# Shaping a minibinder against a YprB ribonuclease H-like protein

The starting design is an 86-residue helical minibinder, and the model cannot settle on where it sits against its target, a YprB ribonuclease H-like domain-containing protein from the Patescibacteria group.

Target sequence, possibly a single domain: MKPNHIVLDLETQNLFSDVGGKGNLHKLLVSVAGVYSYNSDQFLIYKEAEMPELEKLLRQTDLIIGFNIRHFDLLVLQKYISFDLARIPTLDIMADIVNQVGYRVSLDDVVFATLGNKKSAHGLLAVQYWREGRLDELKNYCLDDVRLTRDLYEHGAKSGEIRFMARDANMPYMKSLNVNWEKYLNGRSTSSPVIQSSLGF

Starting design: MAKFLSYEELRSAIEKEFKKRGLKKVPPEEILQVAIFAVYEYQKYGSSEGDEKYIERVKKLEEKYGIKGYTEIFKELLEKYKKELE

Co-folded model of the target and the binder:
Amino acid sequence: MKPNHIVLDLETQNLFSDVGGKGNLHKLLVSVAGVYSYNSDQFLIYKEAEMPELEKLLRQTDLIIGFNIRHFDLLVLQKYISFDLARIPTLDIMADIVNQVGYRVSLDDVVFATLGNKKSAHGLLAVQYWREGRLDELKNYCLDDVRLTRDLYEHGAKSGEIRFMARDANMPYMKSLNVNWEKYLNGRSTSSPVIQSSLGF
Amino acid sequence: MAKFLSYEELRSAIEKEFKKRGLKKVPPEEILQVAIFAVYEYQKYGSSEGDEKYIERVKKLEEKYGIKGYTEIFKELLEKYKKELE
Repeated sequence: MKPNHIVLDLETQNLFSDVGGKGNLHKLLVSVAGVYSYNSDQFLIYKEAEMPELEKLLRQTDLIIGFNIRHFDLLVLQKYISFDLARIPTLDIMADIVNQVGYRVSLDDVVFATLGNKKSAHGLLAVQYWREGRLDELKNYCLDDVRLTRDLYEHGAKSGEIRFMARDANMPYMKSLNVNWEKYLNGRSTSSPVIQSSLGF
Repeated sequence: MAKFLSYEELRSAIEKEFKKRGLKKVPPEEILQVAIFAVYEYQKYGSSEGDEKYIERVKKLEEKYGIKGYTEIFKELLEKYKKELE
């Protein structure tokens, strides 16, 4: 069986400011969870009521790729899932950056500097789309971040390098980091990575 | 500029604007980075309150390098990008 790798991003119905700070992460509620599955080559979205379906996928998952997922997404998601999510191996791009530079960065600052890709021009926070009942826009917001996280992972795995807009000096500057993400490609036992399979038809 | 530019697209556009306005050299890297980041933050957040800190930084870099003309061009660039996003 091929190992199943996914890219995961989570949006919440509420913010830390709504629940009294970061110590109350357990009070955050999922609005949508976005997934890209390498084995199916599909983008998937799961609403809060669909967490049983997401759990079925997670039980078959051998690697979760994300941005800040160890300290946020998986912690929020845990109360919806009947098994310990910490058992699933992770690639947390934020954690890899923090391990090298000692501070947190935004996905936008990494994507801007690394990919040169355009981000969708949305003017609202995801929680505002949720509160206004604008669910299609919320789903697109979430899946845009899933796609960008996937593209960032693929860039780093192929090139061995990512970049971000660093703010550890008087003025911001572009900083490059080496990453060792090709080992996650080598952890697959198949003859063809999912990305190569989708291109090789 | 009505679209969100990538780092490389924005860097190229800003270098070109400095050249057009009579500065035949590529600006010092630090001035270029200030301009790139200022426009990036405006593209992302739409805020004008940061402009004064970036303008002051370009002035200090002009003093550091013993050069001039970049502050005025940078102000024109900021106004250009603000109008293109309106």

Every structure here is predicted, and every outcome comes from comparing computed interfaces, with nothing measured. Each step makes one or more swaps in the incumbent, the best design so far, and is judged against it. Swapped residues always belong to the binder.

## The binder's helices and loops

Q: Could Y7→F/Y40→H, in helices 1 and 2, give the binder a tighter hold on the target?

A: No, the predicted hold is looser. Position 7 loses a hydroxyl and position 40 takes a smaller, more polar ring. Neither design docks convincingly, so contacts cannot explain the drop. The starting design remains the incumbent.

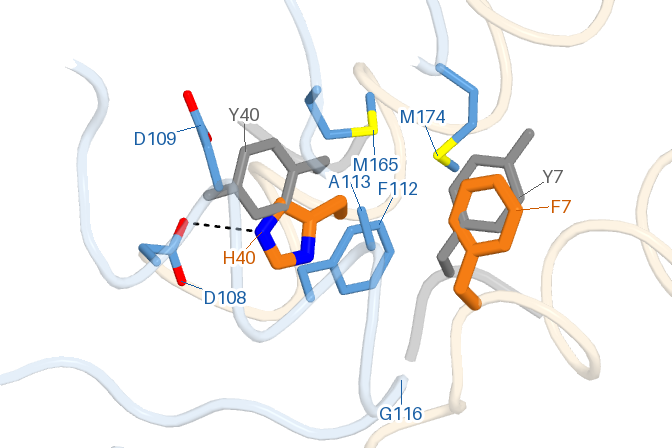
Y7→F/Y40→H near target D109, F112, M165 and M174, with old side chains gray, new ones orange and target residues blue. These views use one predicted model apiece and draw its polar contacts as dashes; a bond that most other predictions lack is treated as absent in the text.

Q: Does S6→G/R57→N, in the N-terminal loop and helix 3, affect binding?

A: It seems to: predicted binding improves, and both swaps are kept. A defined pose emerges, with G6 brushing target F112, G116 and N117, and N57 resting on target M171. Glycine frees the backbone, while asparagine replaces a long, charged side chain beside a greasy methionine. Either could be helping.

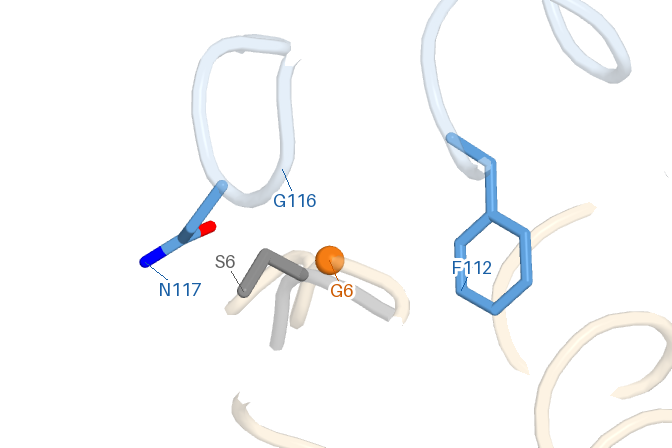
S6→G with target F112, G116 and N117.

Q: In which direction does L5→G, in the same loop, shift affinity?

A: Upward, and predicted affinity rises a long way. L5 only grazes target F112 and N117; G5 grazes these plus L115, G116 and K118. Meanwhile binder V34 leaves target M171, and binder I36 stops packing on target F112. Such light contacts hardly explain the gain, though shedding leucine may let the loop settle better. G5 joins the incumbent.

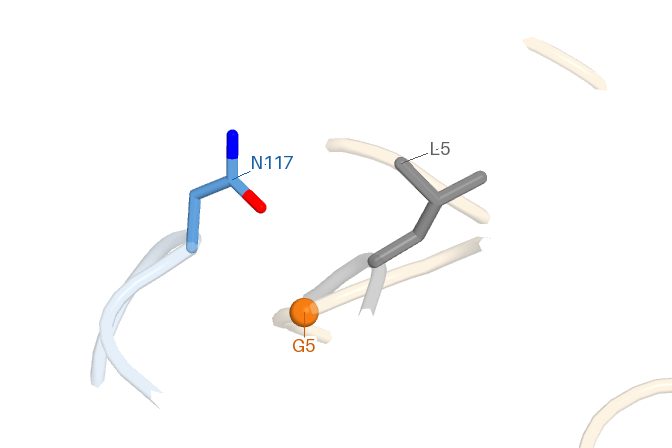
L5→G beside target N117.

Q: Would you say the loop variant S48→G loses or gains affinity?

A: Neither, by prediction. Serine and glycine both lack lasting contact with the target, so extra flexibility here probably has little to act on. S48 stays.

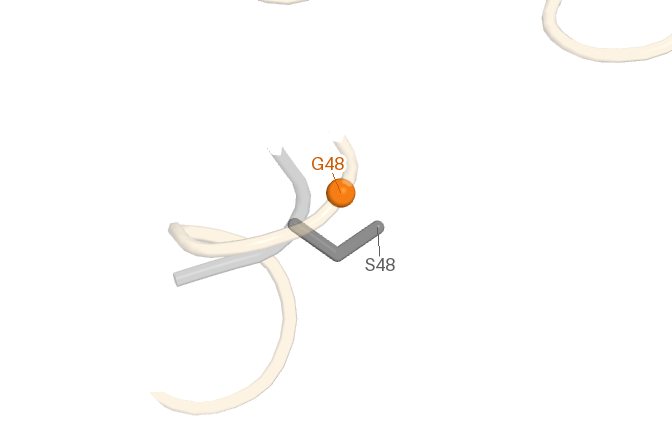
S48→G, with no target residue near enough to draw.

## Helix 1 and its partners across the interface

Q: Does Y7→V/K44→R/L61→I, spanning helices 1 to 3, strengthen the binder's hold?

A: No, modelled binding gets much weaker, and the incumbent stands. Y7 forms a backbone-to-backbone hydrogen bond with target F112 and lies against F112, A113, M165 and M174. The shorter valine retains all this except M165. K44 hydrogen-bonds to target S106, leans on D108 and forms a salt bridge with D109; arginine engages only D108, moving the bridge there. Position 61 meets target M171 either way.

Elsewhere, binder Y40 gains a hydrogen bond to the backbone of target D109, and binder Y54 reaches target P172. However, the binder's F4, E8 and V34 let go of target F112, R163 and P172, respectively. The whole interface seems to shift, and no single swap can be blamed.

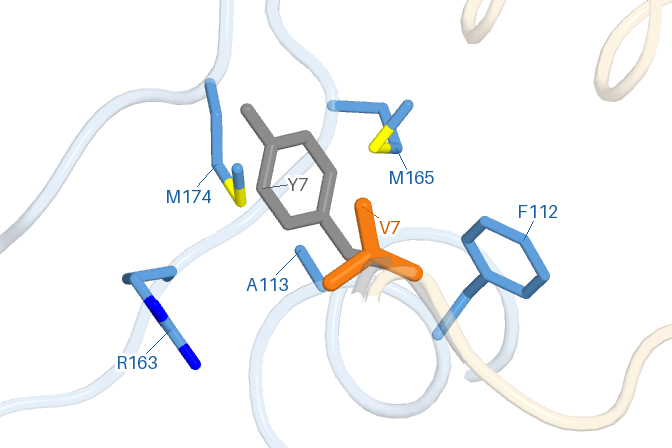
Y7→V among target F112, A113, R163, M165 and M174.

Q: Could Y7→E/L10→N, both in helix 1, tighten the hold?

A: No, the predicted hold is far looser, and the pair is dropped. Y7 and L10 both rest on target F112, and with their replacements the pose becomes uncertain. Burying a carboxylate and an amide against this largely nonpolar patch probably costs too much in lost contact with water.

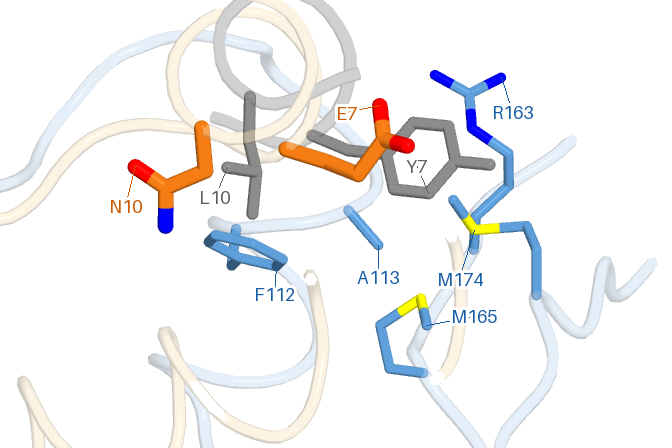
Y7→E/L10→N with target F112, A113, M165 and M174.

Q: Does E8→D/K25→E/K82→R, in helix 1, a loop and helix 4, make any difference to binding?

A: It seems to: computed binding improves, and all three swaps carry forward. The shorter D8 preserves the salt bridge E8 makes with target R163. Positions 25 and 82 have no stable target contact before or after, and binder V34 slips off target P172. A better-placed bridge or a more negative binder might help, but the contacts do not account for the gain.

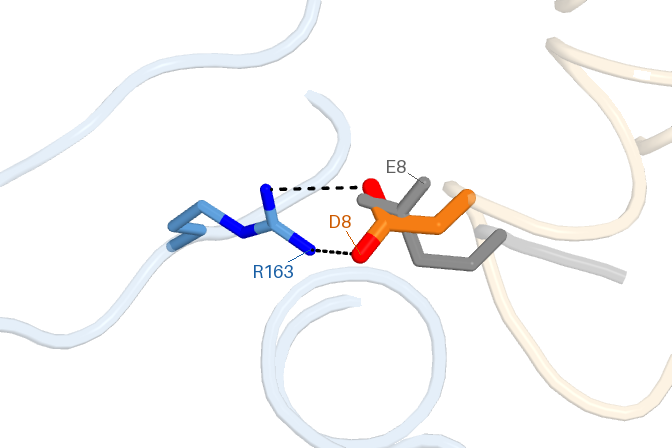
E8→D beside target R163.

## Helix 2 and the N-terminal segment

Q: Which way does F4→Y/E41→Q, in the N-terminal loop and helix 2, move affinity?

A: Downward; predicted affinity drops steeply, so the incumbent holds. F4 sits against target F112, whereas tyrosine, with its added hydroxyl, finds no steady partner. E41 forms a salt bridge with target R167, which neutral glutamine only skims. Binder F37 also loses target A166, although binder V34 regains target P172. Both the lost ring contact and the lost charge pair are plausible causes.

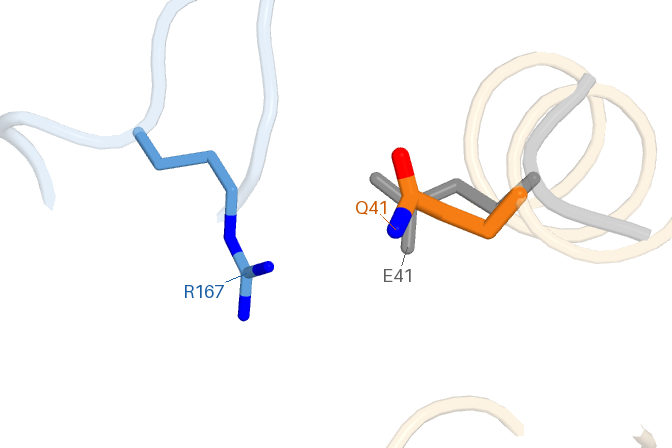
E41→Q beside target R167.

Q: Does D8→S/Q33→R/Y40→K, across helices 1 and 2, lose or gain affinity?

A: It loses a great deal of predicted affinity and is set aside. In the incumbent, D8 pairs with target R163, and Q33 lies on target Y173 while hydrogen-bonding to the M174 backbone. Y40 hydrogen-bonds to target D109 and presses against D109, F112 and M165. The variant has no reliable placement. Removing an acid and adding two bases may suit this arginine-bearing site poorly, and lysine lacks tyrosine's broad ring, but these effects cannot be separated.

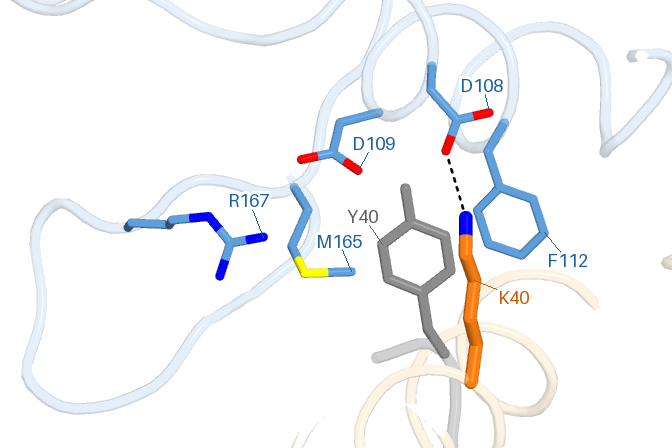
Y40→K with target D108, D109, F112, M165 and R167.

Q: Does G5→R/F37→I, in the N-terminal loop and helix 2, strengthen binding?

A: No, modelled binding stays roughly where it is, and the incumbent is retained. R5 settles against target N117 in place of glycine's glancing contacts, so position 5 need not be tiny. F37 spreads over target M165, A166, P172, Y173 and M174, while isoleucine keeps only Y173. Binder Q33 and L61 come off target Y173 and M171, but binder E30 now meets M171, and binder E41 and Y45 pack against target R167. The new contacts may offset the losses.

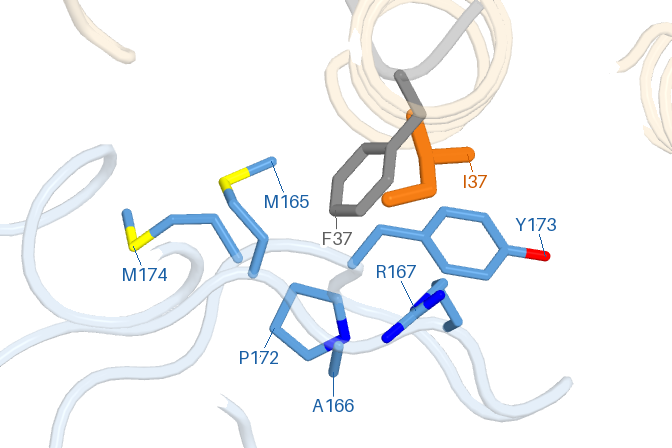
F37→I with target M165, A166, P172, Y173 and M174.

## Around the target's M165 to M174 stretch

Q: Could L10→F/N57→A, in helices 1 and 3, give a tighter hold?

A: No, the computed hold is much looser, and neither swap survives. F10 rests on target F112 just as leucine does, and A57 sits against target M171, which N57 by now only brushes. Yet the binder's Q33, F37 and L61 lose packing on target Y173, A166 and M171, respectively. Perhaps the bulkier ring or the smaller alanine tilts the helices: a swap can look harmless locally while contacts fail elsewhere.

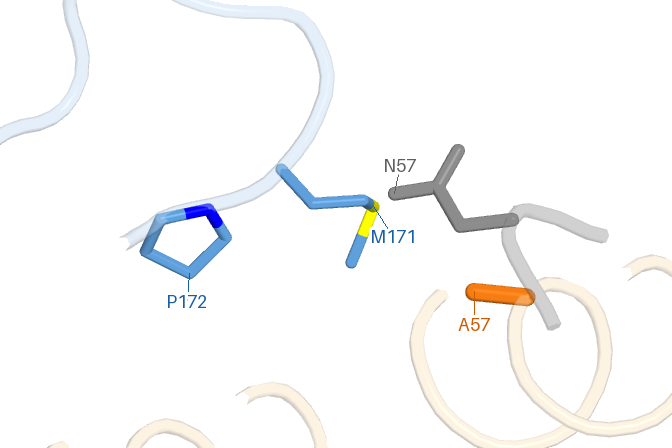
N57→A beside target M171 and P172.

Q: Does F4→Y/F37→V, in the N-terminal loop and helix 2, affect binding?

A: It seems to: predicted binding weakens, leaving the incumbent in place. Y4 scarcely reaches target F112, again falling short of phenylalanine. Valine keeps only target P172 from the broad patch F37 covers. Unlike the isoleucine variant, this one picks up no contacts elsewhere, which may be why it suffers, though either swap could be responsible.

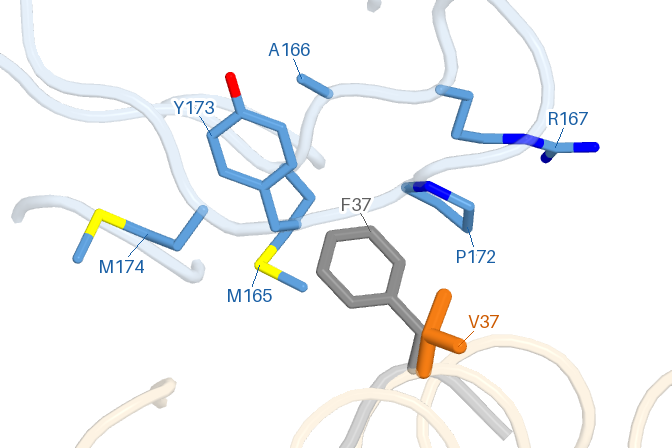
F37→V with target M165, A166, P172, Y173 and M174.

## The binder's outer surface and helix 2

Q: In which direction does K20→E, in helix 1, push affinity?

A: Neither; predicted affinity is essentially unchanged. Position 20 keeps no steady target contact with either charge, which suggests that a more negative binder is not enough by itself. K20 stays.

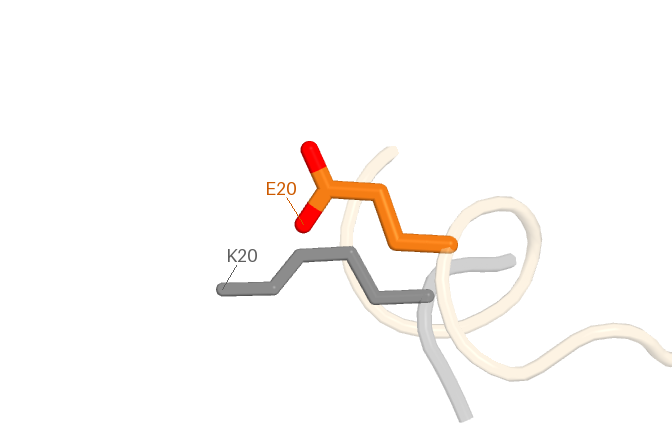
K20→E, with no target residue within drawing range.

Q: Would you expect I36→L/E41→T, both in helix 2, to lose or gain affinity?

A: It loses affinity in the model and is discarded. I36 lightly touches target M165, while leucine has no lasting contact. Threonine, short and uncharged, gives up the bridge to target R167. Binder Q33 loses its hydrogen bond to the target's M174 backbone, and binder F37 leaves target M165 and P172, although binder E30 gains target M171. Both variants lacking E41 fare worse, suggesting its charge matters, but each carries another swap.

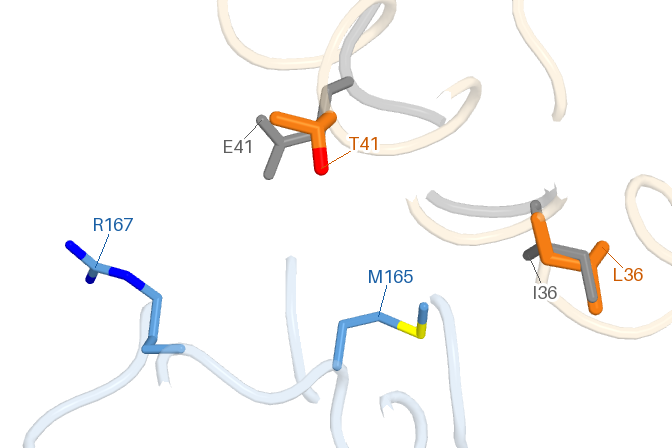
I36→L/E41→T with target M165 and R167.

Q: Does the loop swap L23→I strengthen the hold?

A: No, computed binding stays about level. The two side chains are similarly greasy and neither engages the target steadily, so little change makes sense. L23 stays.

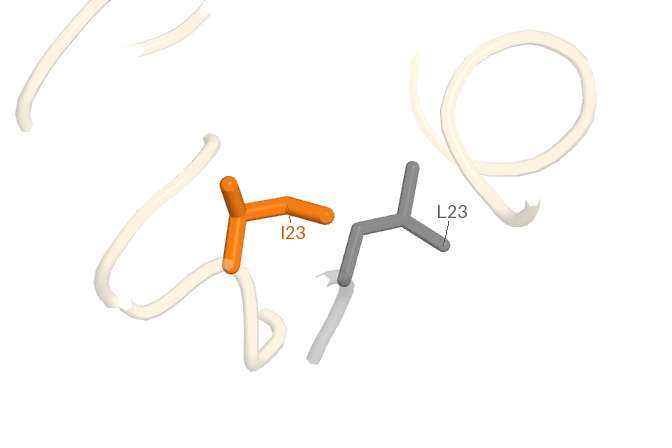
L23→I, with no target residue close enough to show.

## What the target wants from a binder

The best design is the incumbent from step 7, carrying L5→G/S6→G/E8→D/K25→E/R57→N/K82→R. It has a confidently modelled interface and is predicted to bind far better than the start.

Final design: MAKFGGYDELRSAIEKEFKKRGLKEVPPEEILQVAIFAVYEYQKYGSSEGDEKYIENVKKLEEKYGIKGYTEIFKELLEKYRKELE

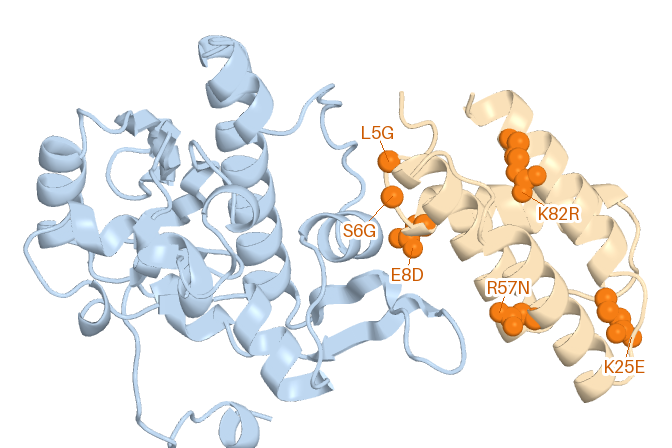
The final complex, with the target pale blue, the binder pale orange and side chains that differ from the start as orange spheres.

The predictions favor covering the target's nonpolar surface. Binder F4, Y7, L10 and Y40 gather around target F112, with Y7 adding a backbone hydrogen bond and Y40 bonding to target D109. Binder F37 spans the patch from target M165 to M174, flanked by Q33, which hydrogen-bonds to the M174 backbone, and by L61 on target M171.

Around this core they favor complementary charges: binder D8 against target R163, E41 against R167, and K44 against D109, although K44 also lies near the like-charged R167. Glycines at binder positions 5 and 6 fare well, with L5→G the only gain traceable to a single swap, yet arginine at 5 is tolerated alongside I37.

The predictions discourage polar or charged replacements around target F112, tyrosine at binder position 4, and removing the acids at 8 and 41. Shrinking Y7 or F37, or enlarging L10, also looks risky. All these cautions rest on combined swaps. The lone swaps at binder positions 20, 23 and 48, which make no steady target contact, leave predicted binding about the same.